# A minibinder for Crinkler (CRN) from Phytophthora megakarya

Target sequence: MLKFYCLMAGKNGLLFSVDINKKQMVEDLQNATKDKWSNTLTGVDACELEIQLTKKGDEWRLSIIEHAALQLGEAEIPDNEKIPLTDPSALIEGVLTVAKMPDPPPGQIHLLVVIRQLQRKW

Starting binder sequence: LLEALKQELRDTRKYERIPMAEKRRDVRRNPGSADARLSYRHVAEFYRDAIRYAKRRIAEAERRAAQ

Predicted starting complex, target first:
């Protein structure tokens, strides 16, 4: 069982945690997030939530101080420090292995959650 | 290692105060909001877990130094 601390970008930076088993999928992270914040995410389906790992070198990136700067718009995470999890069927353990990340320790923010805009249905 | 771990604990306690004050204010200004209360709980949980972890690492390092 892992605990991921997550920050929902663009909405006053809601900080929350999700408990997930390594054998569960990225889709389960999306579903857990929607279930936790269903009132805030009214009109947003779980599949519209993009999960991004925050990686800096071989470590999880965000300290608490850095999240405050992100909320104020005074800093941005470089694209090479964000790893979008684009495959909802990928297992959490596989994601960590491919990214060469350790299990998430407390006291860091591990994931960003961004609401994707689904504009085209062709 | 031990001195860096102690600094991490001090930093965590120092930087907890701002977001906790913000979330307490949000709950006070929005007393009917379940989301405000949930947000407060998660921020409090984050810092409690961070502090507990830092203390555990310090205690472990102190035991090794005492050998």
């Amino acid at each position: 069982m892992l605990k991921f601390y997550c920050l929902m970008a663009g909405k006053n930076g809601l900080l929350f945690s999700v408990d997930i088993n390594k054998k569960q999928m990225v889709e389960d992270l999306q579903n857990a997030t929607k279930d936790k914040w269903s009132n805030t995410l009214t009109g947003v389906d779980a599949c519209e939530l993009e999960i991004q790992l925050t990686k800096k070198g071989d470590e999880w990136r965000l300290s608490i101080i850095e999240h405050a700067a992100l909320q104020l718009g005074e800093a941005e995470i470089p694209d090479n420090e964000k790893i979008p999890l684009t495959d909802p069927s990928a297992l959490i353990e596989g994601v960590l292995t491919v990214a060469k990340m350790p299990d998430p320790p407390p006291g860091q923010i591990h994931l960003l959650v961004v609401i994707r805009q689904l504009q085209r249905k062709w | 290692l031990l001195e860096a771990l102690k600094q991490e604990l001090r930093d965590t306690r120092k930087y907890e105060r701002i977001p906790m004050a913000e979330k307490r204010r949000d709950v006070r200004r929005n007393p009917g909001s379940a989301d405000a209360r949930l947000s407060y709980r998660h921020v409090a949980e984050f810092y409690r877990d961070a502090i507990r972890y830092a203390k555990r690492r310090i205690a472990e390092a102190e035991r090794r130094a005492a050998q």

All structures here are predicted, and the binding outcomes drawn from them are computed rather than measured.

## The two ends of helix 2 and their surroundings

What is the verdict on L38->E with Y53->M? Strongly detrimental, by prediction. In the starting design, which is the first reference, both residues lie on binder helix 2: L38 rests against target K36 and W37, and Y53 against target P105 and P106. The variant has no reliable pose. Putting a charge in one packing site while removing a ring from another may be too disruptive, but the effects cannot be separated.

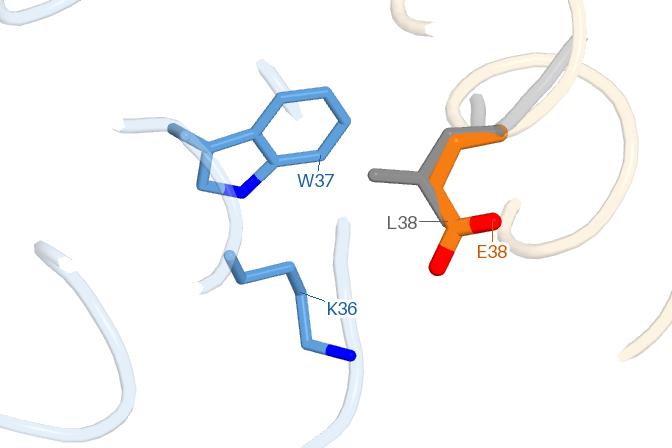
L38->E, with the old side chain in gray, the new one in orange, and target K36 and W37 in blue. Throughout, dashed lines are the polar contacts of just the one model drawn; the description keeps to bonds found in a majority of the models.

How would binding shift with L38->V and H42->V? It would likely weaken sharply, and again no dependable pose emerges. Binder H42 lies against target F16 and K36 and hydrogen-bonds to K36 and the S17 backbone. A valine side chain cannot form such bonds, and at position 38 it has less reach than leucine. Either substitution could contribute.

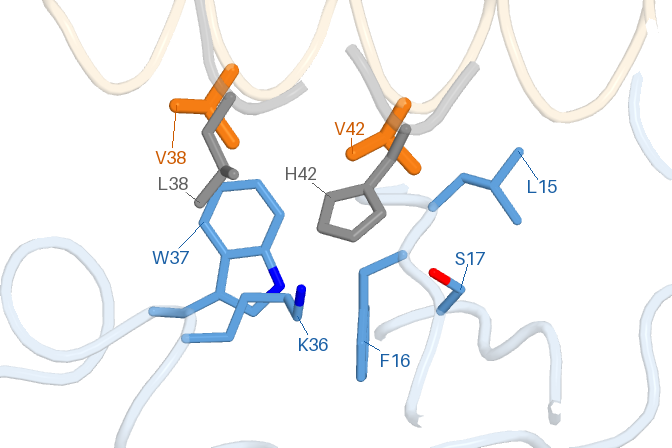
H42->V and L38->V near target F16, S17, K36 and W37.

Does the variant with T12->Y and S39->A lose affinity? No, it is predicted to gain affinity. On binder helix 1, T12 makes no lasting contact, whereas Y12 reaches target H67 and G107 and hydrogen-bonds to the G107 backbone. Binder residue 39 only grazes target L14 and W37, before and after. The contacts point to the tyrosine, though this round does not isolate it. Both substitutions enter the reference.

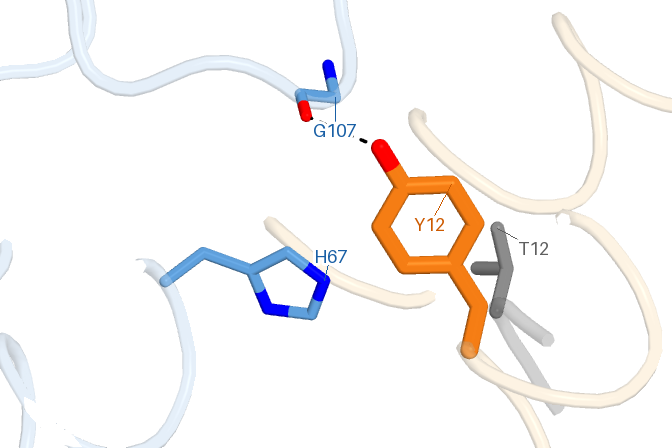
T12->Y beside target H67 and G107.

What is the verdict on L38->V with A50->G? Highly detrimental in the model. Binder V38 keeps target W37 but loses K36, and hydrogen bonds from binder D35 to the target T40 backbone and from binder H42 to target K36 disappear. Binder G50, like the alanine, just brushes target P106 and G107. Shorter reach at 38 and a glycine that loosens the helix could both matter, and the pair is dropped.

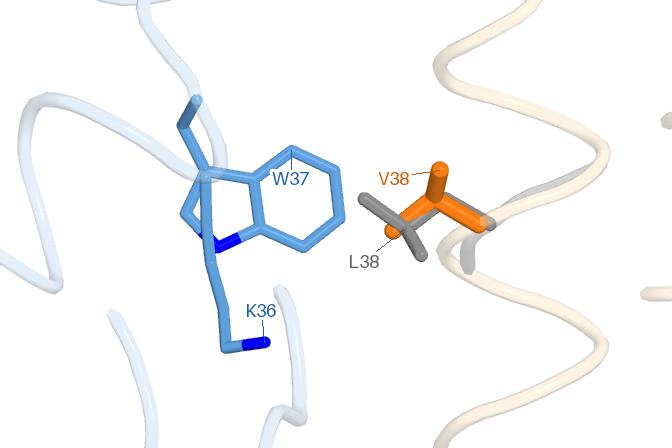
L38->V beside target K36 and W37.

## The polar contacts of helix 2

How would binding shift if the binder took on E45->R? It would likely weaken. Binder E45 forms a salt bridge with target K3 and a hydrogen bond with S17, both on strands. Arginine makes neither and only skims target Y5 and S17. The nearby lysine apparently favors an acidic partner, and E45 stays.

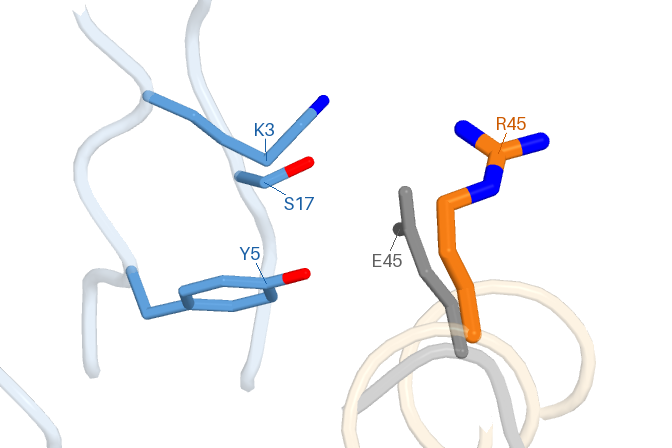
E45->R near target K3, Y5 and S17.

Does the variant with Y12->L and H42->E lose affinity? No, predicted affinity is roughly preserved. Binder L12 touches target I64 but gives up H67 and G107. Binder E42 keeps the bond to the target S17 backbone, adds one to its side chain and forms a salt bridge with target K36, while binder E45 loses its bond to S17. A gain at 42 may offset a loss at 12. The reference is unchanged.

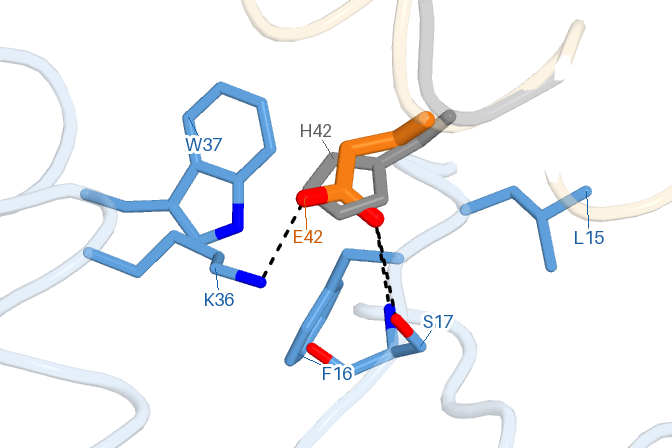
H42->E among target F16, S17 and K36.

What is the verdict on D35->E? Neutral, by prediction. Binder D35 sits against target W37 and hydrogen-bonds to the side chain and backbone of T40. The longer glutamate keeps these contacts and also reaches the backbone of target S38 and N39. The extra bonds bring no clear benefit, perhaps because a more flexible side chain costs more to hold in place. D35 remains.

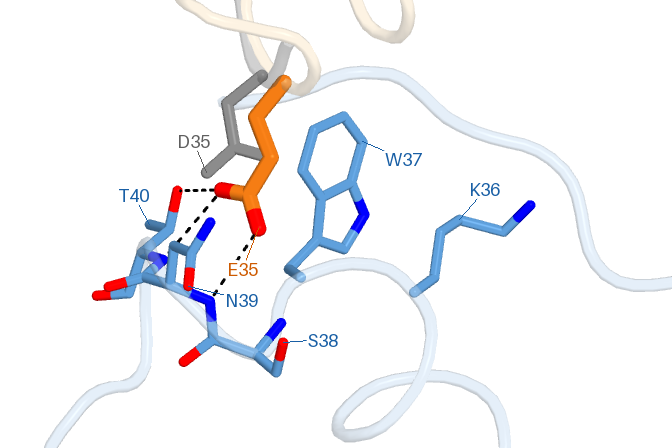
D35->E beside target W37, S38, N39 and T40.

## The packing surfaces of both helices

How would binding shift with Y12->T and P19->A? It would likely weaken. Binder T12 touches target I64 but loses H67 and G107, and binder Y47 also loses its hold on H67. Further along helix 1, A19 gives up the proline's faint contact with target Q71 and L72. The missing tyrosine is the likelier cause, although this round changes both. Neither substitution is kept.

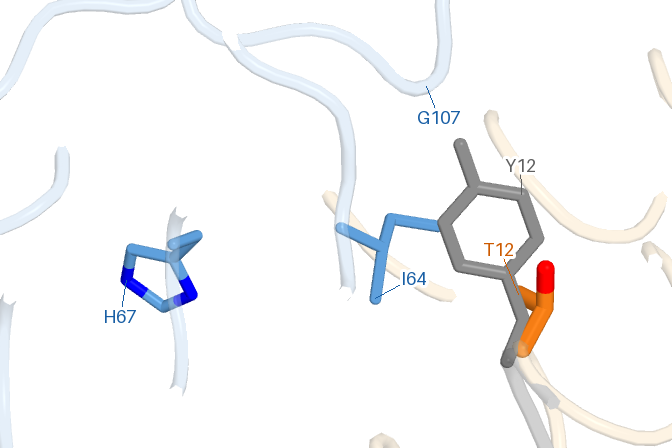
Y12->T near target I64, H67 and G107.

Does the A39->F variant lose affinity? Yes, affinity is predicted to fall. Binder F39 presses on target L14 and W37, which alanine hardly reaches, but its neighbors suffer. Binder D35 loses its bond to the target T40 backbone, L38 its packing on target K36, and H42 its packing on target S17. The ring probably nudges helix 2 out of place, so alanine stays.

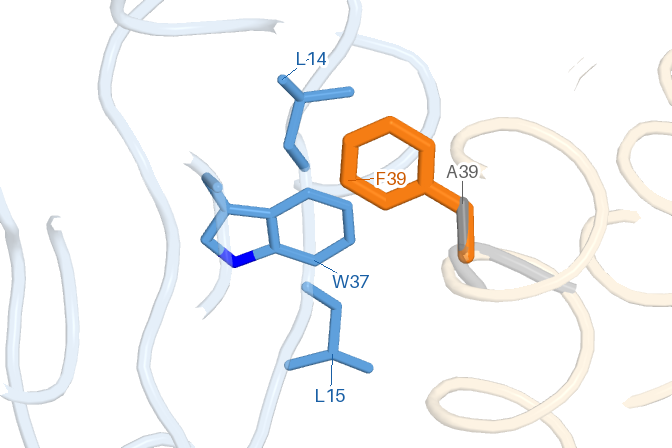
A39->F beside target L14, L15 and W37.

What is the verdict on Y12->P with F46->D? Severely detrimental, by prediction, with no trustworthy pose. Binder F46 nestles among target Y5, L15, G107, Q108 and I109, and aspartate would put a charge into this largely nonpolar site. Proline at 12 removes the ring that meets target H67 and G107, and may distort helix 1. Either could account for the result.

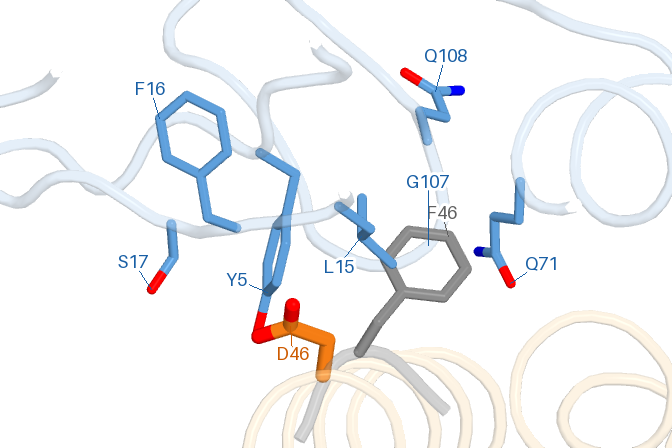
F46->D, with the variant laid onto the earlier design's pose, near target Y5, L15, G107 and Q108.

How would binding shift with E8->A and L38->I? It would likely weaken. On binder helix 1, E8 leans on target I64, a contact that alanine loses. Binder I38 holds target W37 but not K36, as valine did. Branching close to the backbone may suit this site poorly, though the loss at 8 could contribute. The reference stands.

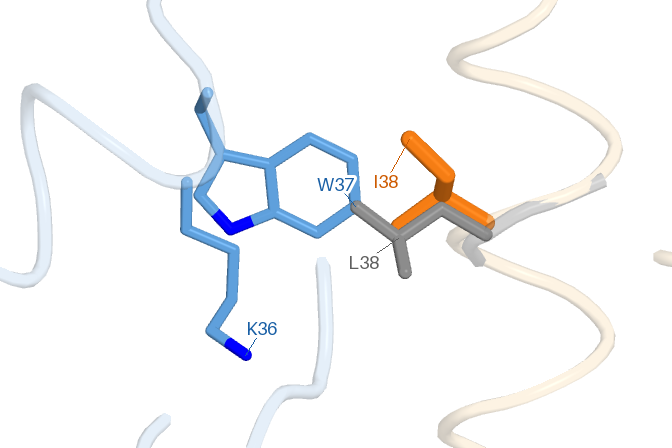
L38->I beside target K36 and W37.

Does the Y53->L variant lose affinity? Yes, the model expects a loss. Binder Y53 covers both P105 and P106 in a target loop, while leucine meets only P106. Flat aromatic rings stack well against proline, which may explain the preference. Y53 stays.

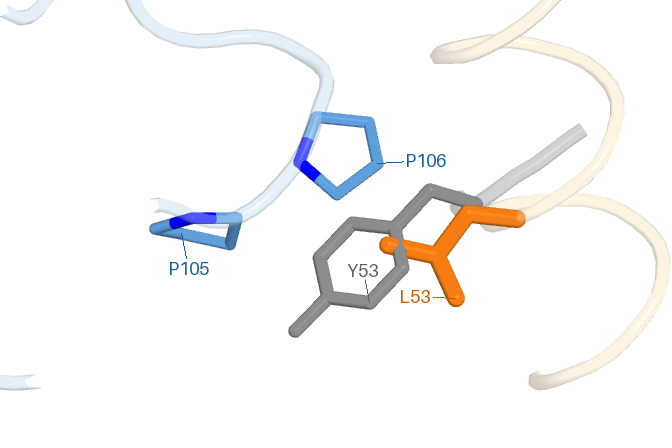
Y53->L beside target P105 and P106.

What is the verdict on L38->F? Detrimental, by prediction. Binder F38 touches target W37 but loses K36, and binder H42 loses both its packing and its backbone bond with target S17. Valine, isoleucine and phenylalanine all give up K36, which suggests that leucine's shape matters as well as its nonpolar character. L38 is retained.

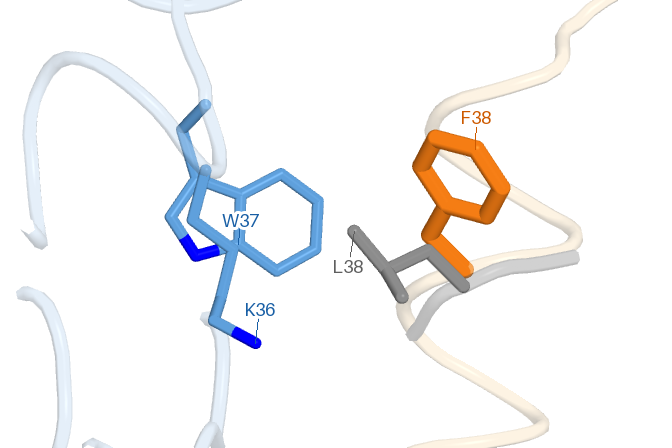
L38->F beside target K36 and W37.

How would binding shift with P19->A alone? It would probably not shift. The binder's faint contact with target Q71 and L72 goes, binder Y15 picks up target A68, and binder D11 leaves target I64. This suggests that Y12->T caused the decline when the two substitutions were paired. P19 stays in the reference.

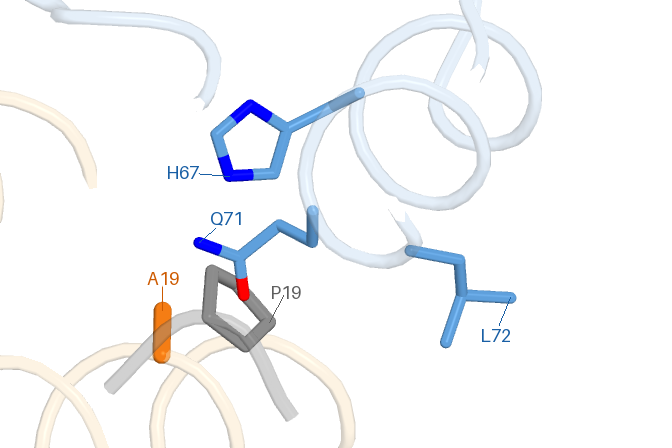
P19->A near target H67, Q71 and L72.

## The middle of helix 2, the amino terminus and helix 1

Does the H42->Q variant lose affinity? No, a gain is predicted. Binder Q42 packs less widely than histidine, but keeps target F16 and the hydrogen bonds to K36 and the S17 backbone. It also bonds to the S17 side chain, though not in every model. A flexible amide that both donates and accepts hydrogen bonds may fit these partners better. Q42 joins the reference.

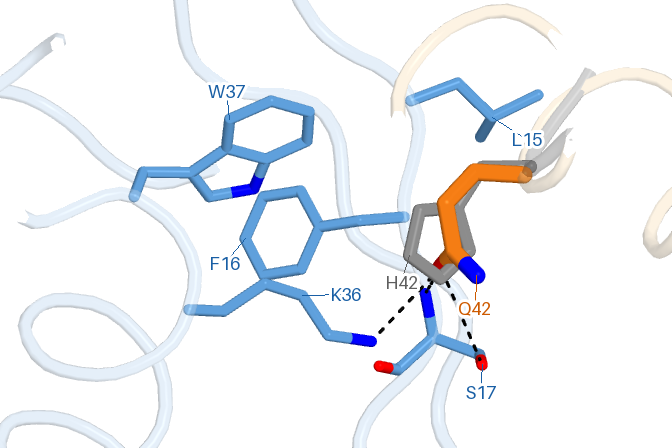
H42->Q among target F16, S17 and K36.

What is the verdict on L1->N? Beneficial, by prediction. Neither residue makes a lasting contact with the target from the binder's amino terminus, so the contacts do not explain the gain. N1 is carried forward.

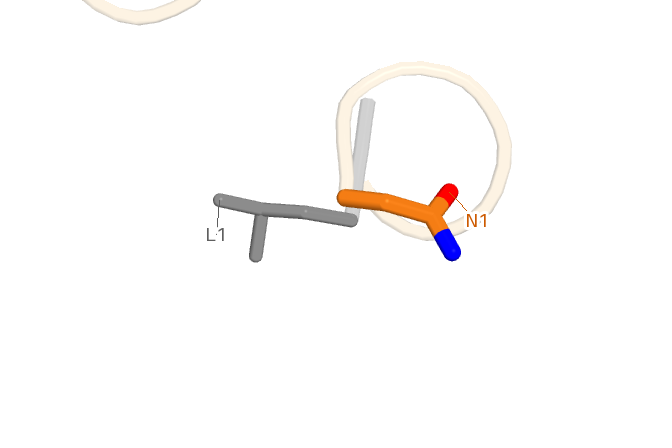
L1->N, with no target residue close enough to be drawn.

How would binding shift with E22->R and Q42->K? It would likely weaken greatly. On binder helix 1, E22 only grazes target Q71 and L72, while R22 lies against L72 and bonds to its backbone. Binder K42 loses glutamine's hydrogen bonds and brings a positive charge close to target K36. Binder L38 also loses target K36, and E45 its bond to target S17. Repulsion at 42 is a plausible cause, although it is not isolated. Neither substitution is adopted.

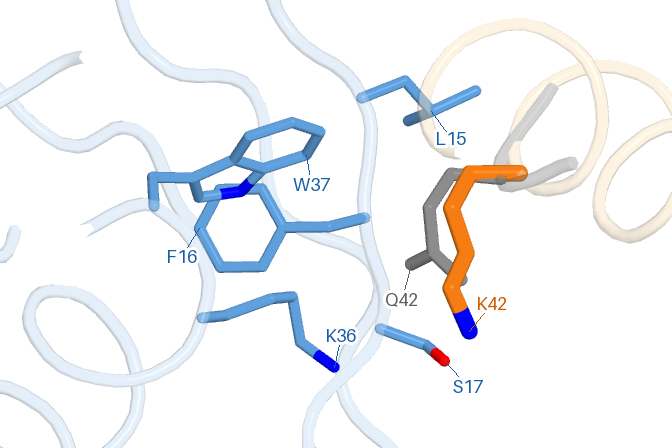
Q42->K near target F16, S17 and K36.

Does the variant with Y12->K and F46->M lose affinity? Yes, predicted affinity drops. Binder K12 still touches target I64 and G107 but lacks the tyrosine's backbone hydrogen bond. Binder M46 keeps target Y5 and L15 and gains I64, yet loses H67, G107 and Q108. The salt bridge from binder D49 to target K3 also goes. Either ring may be missed, and the reference keeps both.

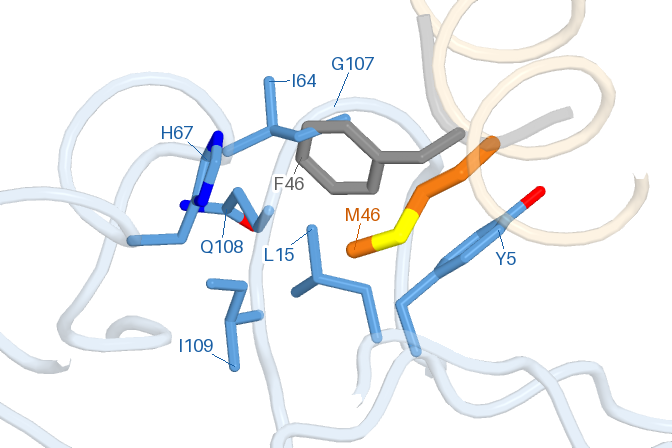
F46->M among target Y5, L15, I64, H67, G107 and Q108.

## The interface as a whole

The best design carries L1->N, T12->Y, S39->A and H42->Q. It has a confidently modelled interface and is predicted to bind far better than the starting design.

Its sequence is: NLEALKQELRDYRKYERIPMAEKRRDVRRNPGSADARLAYRQVAEFYRDAIRYAKRRIAEAERRAAQ

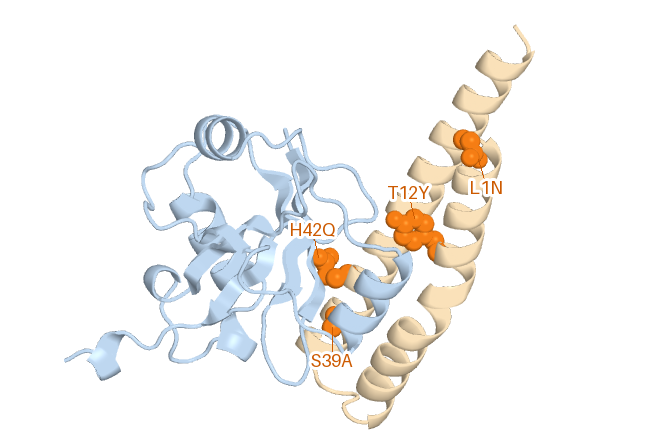
The whole final complex, with the target in pale blue, the binder in pale orange, and side chains that differ from the start as orange spheres.

What does this target want from a binder? The predictions favor an interface carried largely by helix 2, with leucine at binder position 38 against target K36 and W37, a small residue at 39, and tyrosine at 53 over target P105 and P106. They also appear to favor phenylalanine at 46, between target Y5, L15 and the G107 loop, although that position is never changed alone. On helix 1, they favor tyrosine at 12, reaching the target G107 backbone.

Among polar contacts, they favor glutamine at binder position 42, bridging target S17 and K36, and glutamate at 45, facing target K3. Either acidic residue serves at 35, beside target T40. Binder V43 on target L15, Y47 on target H67, D49 on target K3 and Y5, and D11, Y15 and I18 along target I64, I65 and L72 complete the modelled interface but are untested. Asparagine at 1 is favored for no evident reason.

The predictions argue against arginine at binder position 45, a bulky ring at 38 or 39, and leucine at 53. Less certainly, since these changes come in pairs, they disfavor lysine or valine at 42, valine or isoleucine at 38, and acidic residues at 38 or 46.